Researcher: The target is a Saccharibacteria protein containing an ATP synthase F1 delta/epsilon subunit N-terminal domain, and the binder is a nanobody.

Target sequence: MSPDQTMQVKVFAPFKVYYEGPAKSLSGVNDTGPFDILAGHKNFMSLLKPGELAVTTPDHREIKLPIKRGVMHVKADKITVFLDV

Starting nanobody: EVQLVESGGRLVRTGGSLRLSCAASGFTVSTYDMGWFRQAPGKEREVVAAIIALFNIAWHADFVKGRFTISRDNAKNTVYLQMNSLKPEDTAVYYCAAVDSERSTASDRIIYWGQGTQVTVSS

The two are predicted to dock like this:
Amino acid sequence: MSPDQTMQVKVFAPFKVYYEGPAKSLSGVNDTGPFDILAGHKNFMSLLKPGELAVTTPDHREIKLPIKRGVMHVKADKITVFLDV
Amino acid sequence: EVQLVESGGRLVRTGGSLRLSCAASGFTVSTYDMGWFRQAPGKEREVVAAIIALFNIAWHADFVKGRFTISRDNAKNTVYLQMNSLKPEDTAVYYCAAVDSERSTASDRIIYWGQGTQVTVSS
């Protein structure tokens, strides 16, 4: 979809929020390897593998979180990531 | 009005078992993230276990893994913490917590707490 569109991203652990806000993209690693998600992506749920979760904000900053495991839900330009810390 | 009421805390011996209950009112437990925290004297409150509503996943902290199990009974609107193989270091006040993380933003997020129930594990 359009690279100028944004998504809403929430990255959290039990009762703790690491990031909540707009994003141009979210990147990480799952069973299929490295991935990038932009606005307009179809709905899905994915397990996240150890590595770096990166959120690129609309002003092109990157927020990078080292993770062990997680689960991600993508729906209607909203990405919700629960991290097993 | 949102209320959480814990019960079941008591004195038990090392190696013993105990089940805590958290009866909720003012909301449906299946739609909120629910959790158990504990606080020992002189220590910070720490998360023990949680159920994450969006994913319907139970999570347990490493220090209780294999010994404690969080569960819920939607018909009774109640969340449980089954505690097995109890150790003296599990002695703490245990609190139930709830948050509507789907309908709340970070800026207006409210965590609801119960009053706590004391668990004491004797050697």

How does it sit?

Modeller: Every structure and outcome here is computed, and none is measured. Numbering is sequential along each chain, without an antibody scheme.

In CDR2, I52, L54 and F55 cover a strand surface that includes target F12, T80 and F82, while A50 and W59 meet target P14. Framework F37 and CDR3's A97, V99 and I111 surround F15 in a target loop. CDR3 also reaches target K10, V17 and E20.

Researcher: What does R109L do? The arginine rests on target V17, near the like charge of K10.

Modeller: It underperforms in silico, so the start remains the parent sequence. Leucine lies against target F15 instead. Losing the V17 contact may outweigh any relief from repulsion.

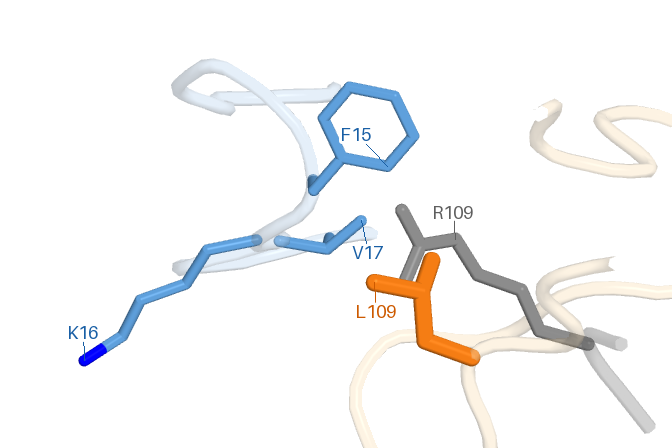
R109L beside target F15, K16 and V17, with the old side chain gray, the new one orange and target residues blue. These views use one predicted model apiece and draw its polar contacts as dashes; the discussion ignores those that don't recur across predictions.

Researcher: And F55H? That ring touches target F12, M45, V71, M72, H73, T80 and F82.

Modeller: This is predicted to diminish binding. Histidine keeps only target M45, although binder I57 gains target V71 and binder K65 forms a salt bridge with target D84. A smaller, more polar ring probably fills this largely hydrophobic patch poorly.

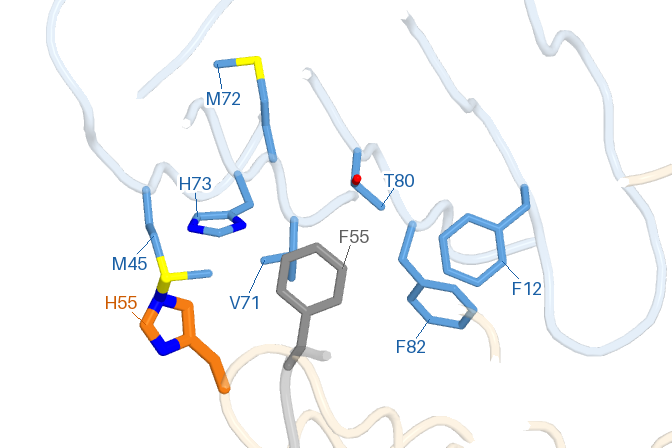
F55H with target F12, M45, V71, M72, H73, T80 and F82.

Researcher: V99E puts an acid where valine contacts target F15. How does it fare?

Modeller: It is expected to help, and this mutant becomes the parent sequence. Glutamate still contacts F15, while binder R109 leaves target K10 and V17. The acid may draw that arginine away from an unfavorable charge pairing.

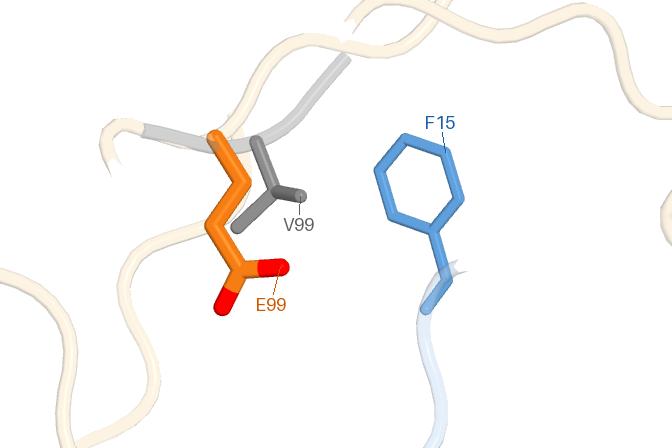
V99E next to target F15.

Researcher: Binder A106 now touches target V17 and has a backbone hydrogen bond with target E20. What about A106S?

Modeller: It is predicted to be neutral and is not kept. Serine loses the V17 contact but retains the backbone bond, which presumably depends little on this side chain.

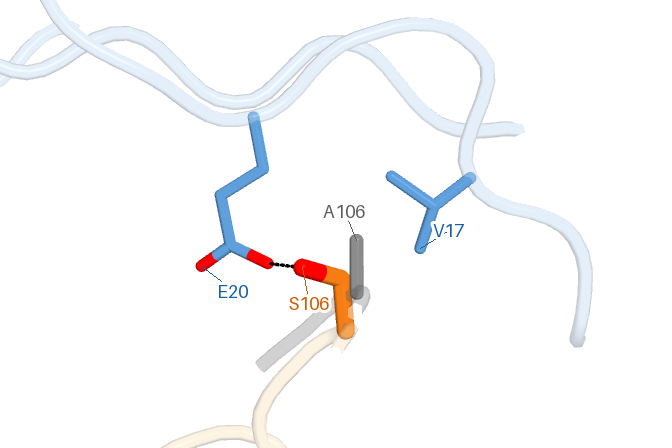
A106S with target V17 and E20.

Researcher: In D33N/S101D, the CDR1 aspartate only grazes target F12 and F15, and the serine now just brushes target K10.

Modeller: Together they are expected to hurt. N33 stays marginal and D101 forms a salt bridge with K10, but binder R109 returns to target V17 and K10. Renewed repulsion could offset the bridge, though the two changes cannot be separated.

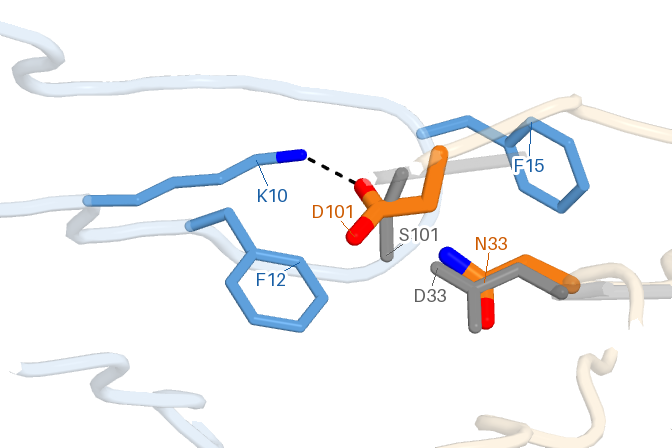
D33N/S101D with target K10, F12 and F15.

Researcher: Does A106M, a longer side chain beside target V17 and E20, matter?

Modeller: It performs about like the parent sequence in silico, so alanine stays. Methionine keeps the backbone bond and lies across target V17, Y19 and E20. The cost of ordering a flexible chain may cancel the extra packing.

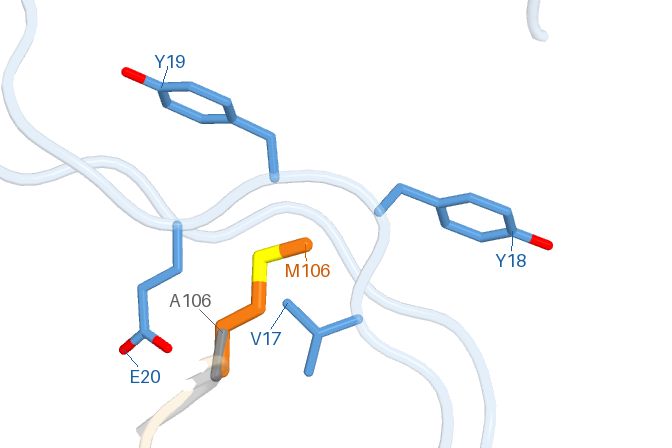
A106M with target V17, Y18, Y19 and E20.

Researcher: What of A50M/A98L? A50 sits against target P14, and A98 hardly reaches target F15.

Modeller: The pair is predicted to be deleterious. M50 keeps P14, while L98 has no stable target contact. Binder A97, E99 and I111 all lose F15, although binder V47 picks it up and R109 regains target V17. Added bulk from either change may distort the pocket around F15.

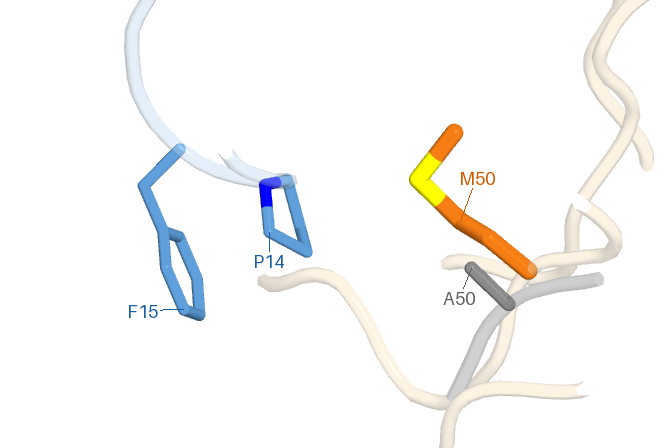
A50M with target P14 and F15.

Researcher: And A106N, placing an amide by target V17 and E20?

Modeller: No appreciable effect is expected, and the parent sequence stands. Asparagine preserves both the V17 contact and the backbone bond to E20, apparently doing alanine's job.

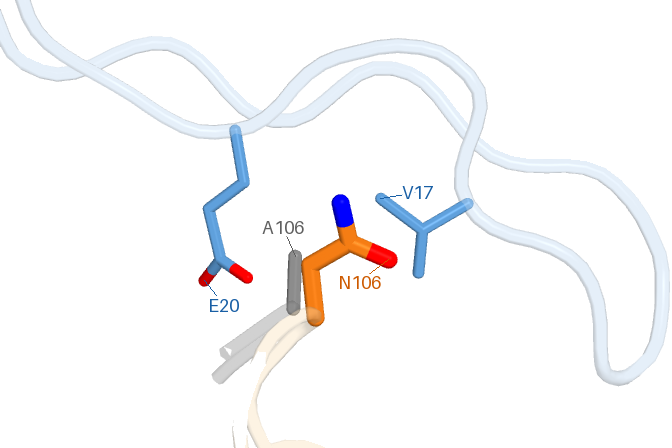
A106N with target V17 and E20.

Researcher: G35Y/I57M alters a CDR1 glycine at the fringe of target F15 and a CDR2 isoleucine touching target V85.

Modeller: That mutant underperforms in silico. M57 keeps V85 and adds target V71. Binder Y35 and R109 now meet F15, while A97 and E99 lose it. Tyrosine may crowd the existing pocket, but its effect is not isolated.

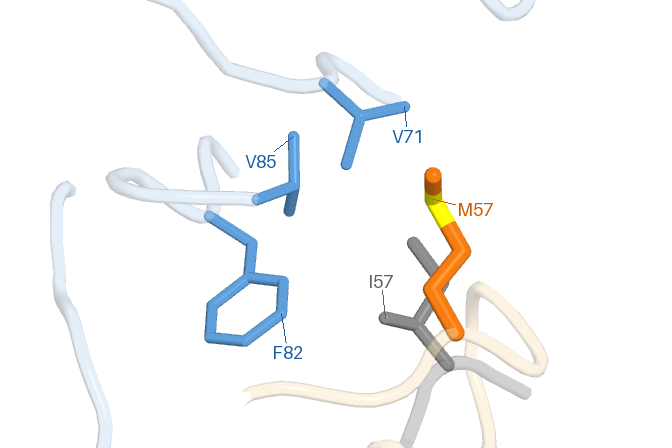
I57M with target V71, F82 and V85.

Researcher: W59 lies against target P14, F82 and D84. What happens with W59M?

Modeller: It is predicted to diminish binding sharply. No reliable bound arrangement emerges, so new contacts cannot be described. The broad, rigid indole plausibly provides support that a flexible methionine cannot.

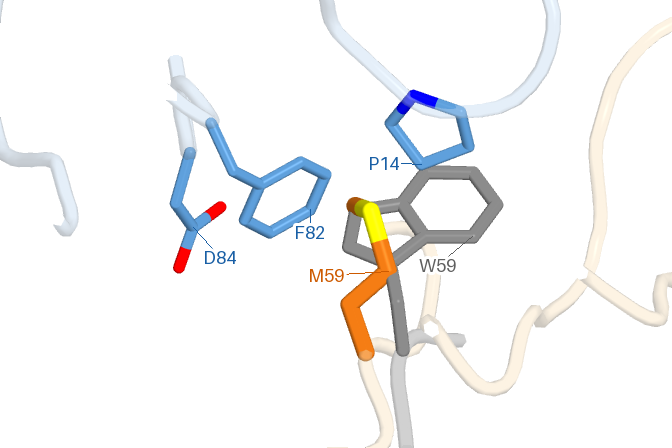
W59M with target P14, F82 and D84.

Researcher: How about S101Q/R109L? In the parent sequence, serine skims target K10, and arginine only lightly meets target F15, K16 and V17.

Modeller: The combination is predicted to boost binding and becomes the parent sequence. Q101 makes backbone and side-chain hydrogen bonds with K10 and touches target F12, while L109 settles on K16 and V17. Binder S104 gains a backbone bond to K10, and I57 reaches target V71. Binder A50 loses target P14, and A106 its bond to target E20.

Glutamine's reach and leucine's uncharged surface probably suit this lysine-bearing strand region. Neither earns sole credit, and R109L alone underperforms in the starting design, so context seems to matter.

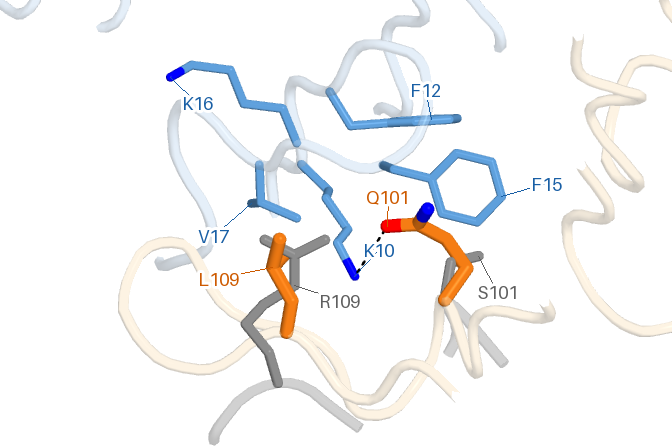
S101Q/R109L with target K10, F12, F15, K16 and V17.

Researcher: Then Q101D, replacing the glutamine at target K10 and F12 with an acid?

Modeller: This is expected to hurt. Aspartate forms a salt bridge with K10, but glutamine's hydrogen bonds and F12 contact disappear, as does binder S104's bond to K10. The longer amide's network seems more valuable than the charge pair.

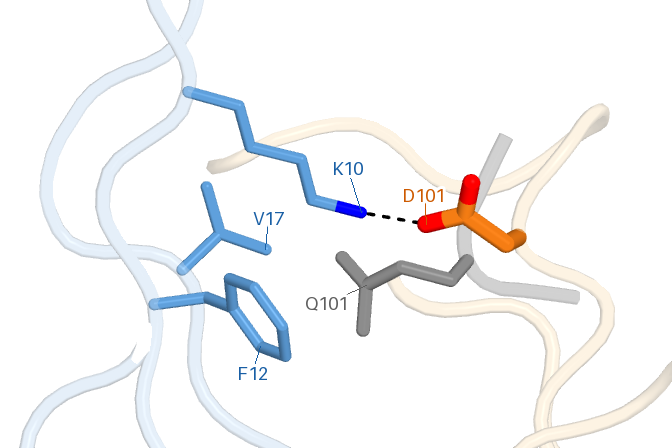
Q101D with target K10, F12 and V17.

Researcher: What does A106N do in this parent sequence, where alanine contacts only target V17?

Modeller: The prediction is neutral, and alanine is retained. Asparagine also touches V17, suggesting a tolerant position.

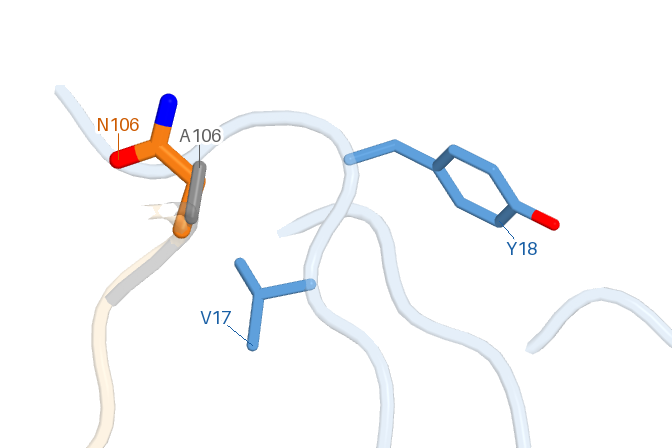
A106N with target V17 and Y18.

Researcher: Binder L54 leans on target T80. What about L54D?

Modeller: The change is predicted to be deleterious. Aspartate scarcely reaches target F12 and T80, binder Q101 loses F12, and S104 loses its bond to target K10. A short, charged group probably covers this surface poorly and is costly to desolvate.

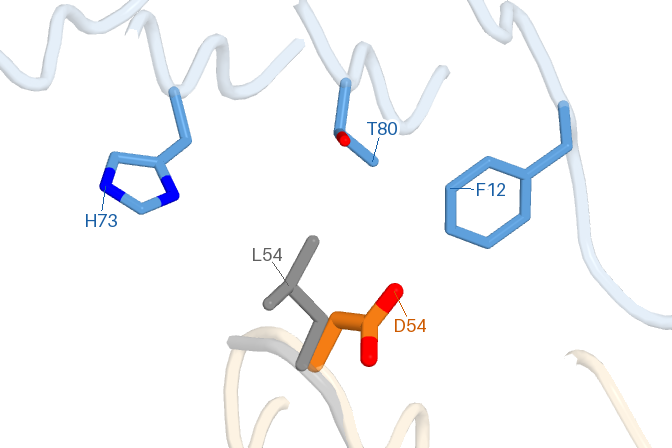
L54D with target F12, H73 and T80.

Researcher: And T105P, where the CDR3 threonine makes glancing contact with target V17 and E20?

Modeller: It comes out about level in silico and is not carried forward. Proline just brushes E20. Other contacts shuffle: binder L109 trades target V17 for F15, S104 loses its bond to target K10, and A106 gains target E20. Gains and losses may balance.

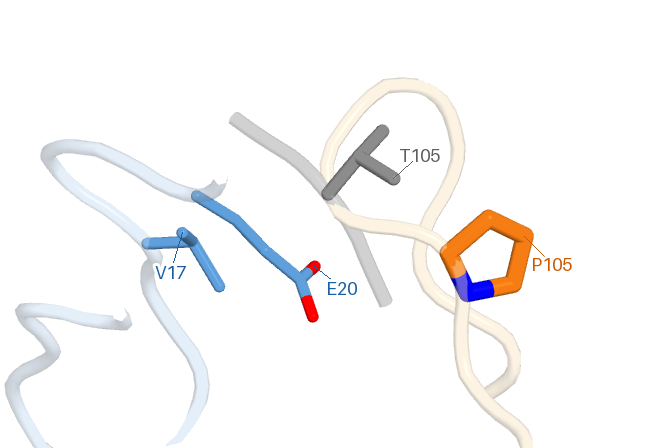
T105P with target V17 and E20.

Researcher: What about L54F, an aromatic ring in place of the leucine on target T80?

Modeller: It outperforms the parent sequence in silico and is kept. Phenylalanine holds T80 and adds target H73, although binder I57 loses target V71. The larger ring likely extends the packing beside binder F55.

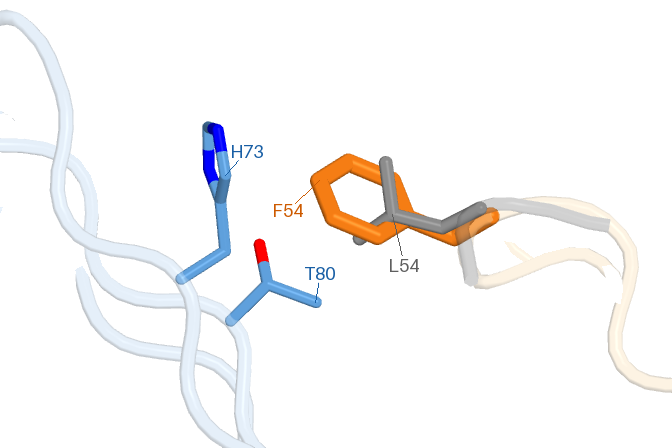
L54F with target H73 and T80.

Researcher: Which design is best overall?

Modeller: L54F/V99E/S101Q/R109L, which far outperforms the start in silico and has a confidently predicted interface.

Its sequence: EVQLVESGGRLVRTGGSLRLSCAASGFTVSTYDMGWFRQAPGKEREVVAAIIAFFNIAWHADFVKGRFTISRDNAKNTVYLQMNSLKPEDTAVYYCAAEDQERSTASDLIIYWGQGTQVTVSS

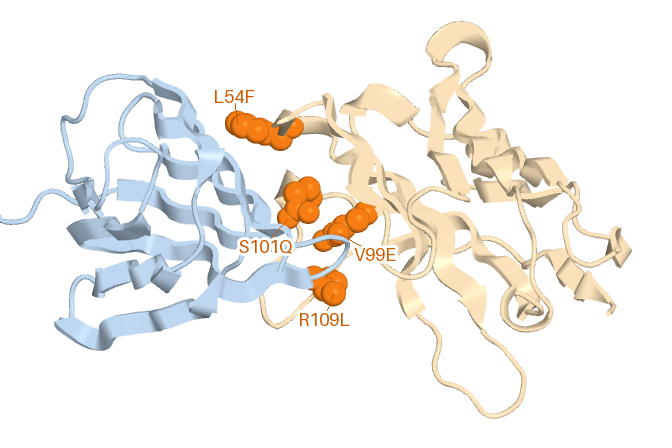
The final complex, with the target pale blue, the binder pale orange and the side chains of L54F/V99E/S101Q/R109L as orange spheres.

Researcher: What does this target want from a binder?

Modeller: The predictions favor large aromatics in CDR2: F54 over target H73 and T80, F55 on the patch around target M45, V71 and F82, and W59 across target P14, F82 and D84. They also favor keeping target F15 enclosed by binder F37, A97, E99 and I111, with glutamate preferred to valine at 99. In CDR3, a long, neutral hydrogen-bonding side chain at 101 suits target K10, paired with leucine at 109 against target K16 and V17. Binder positions 105 and 106 accept the changes tried without gain.

The predictions argue against histidine at 55, aspartate at 54 or 101, paired changes that add bulk around the pocket for target F15, and above all methionine in place of W59.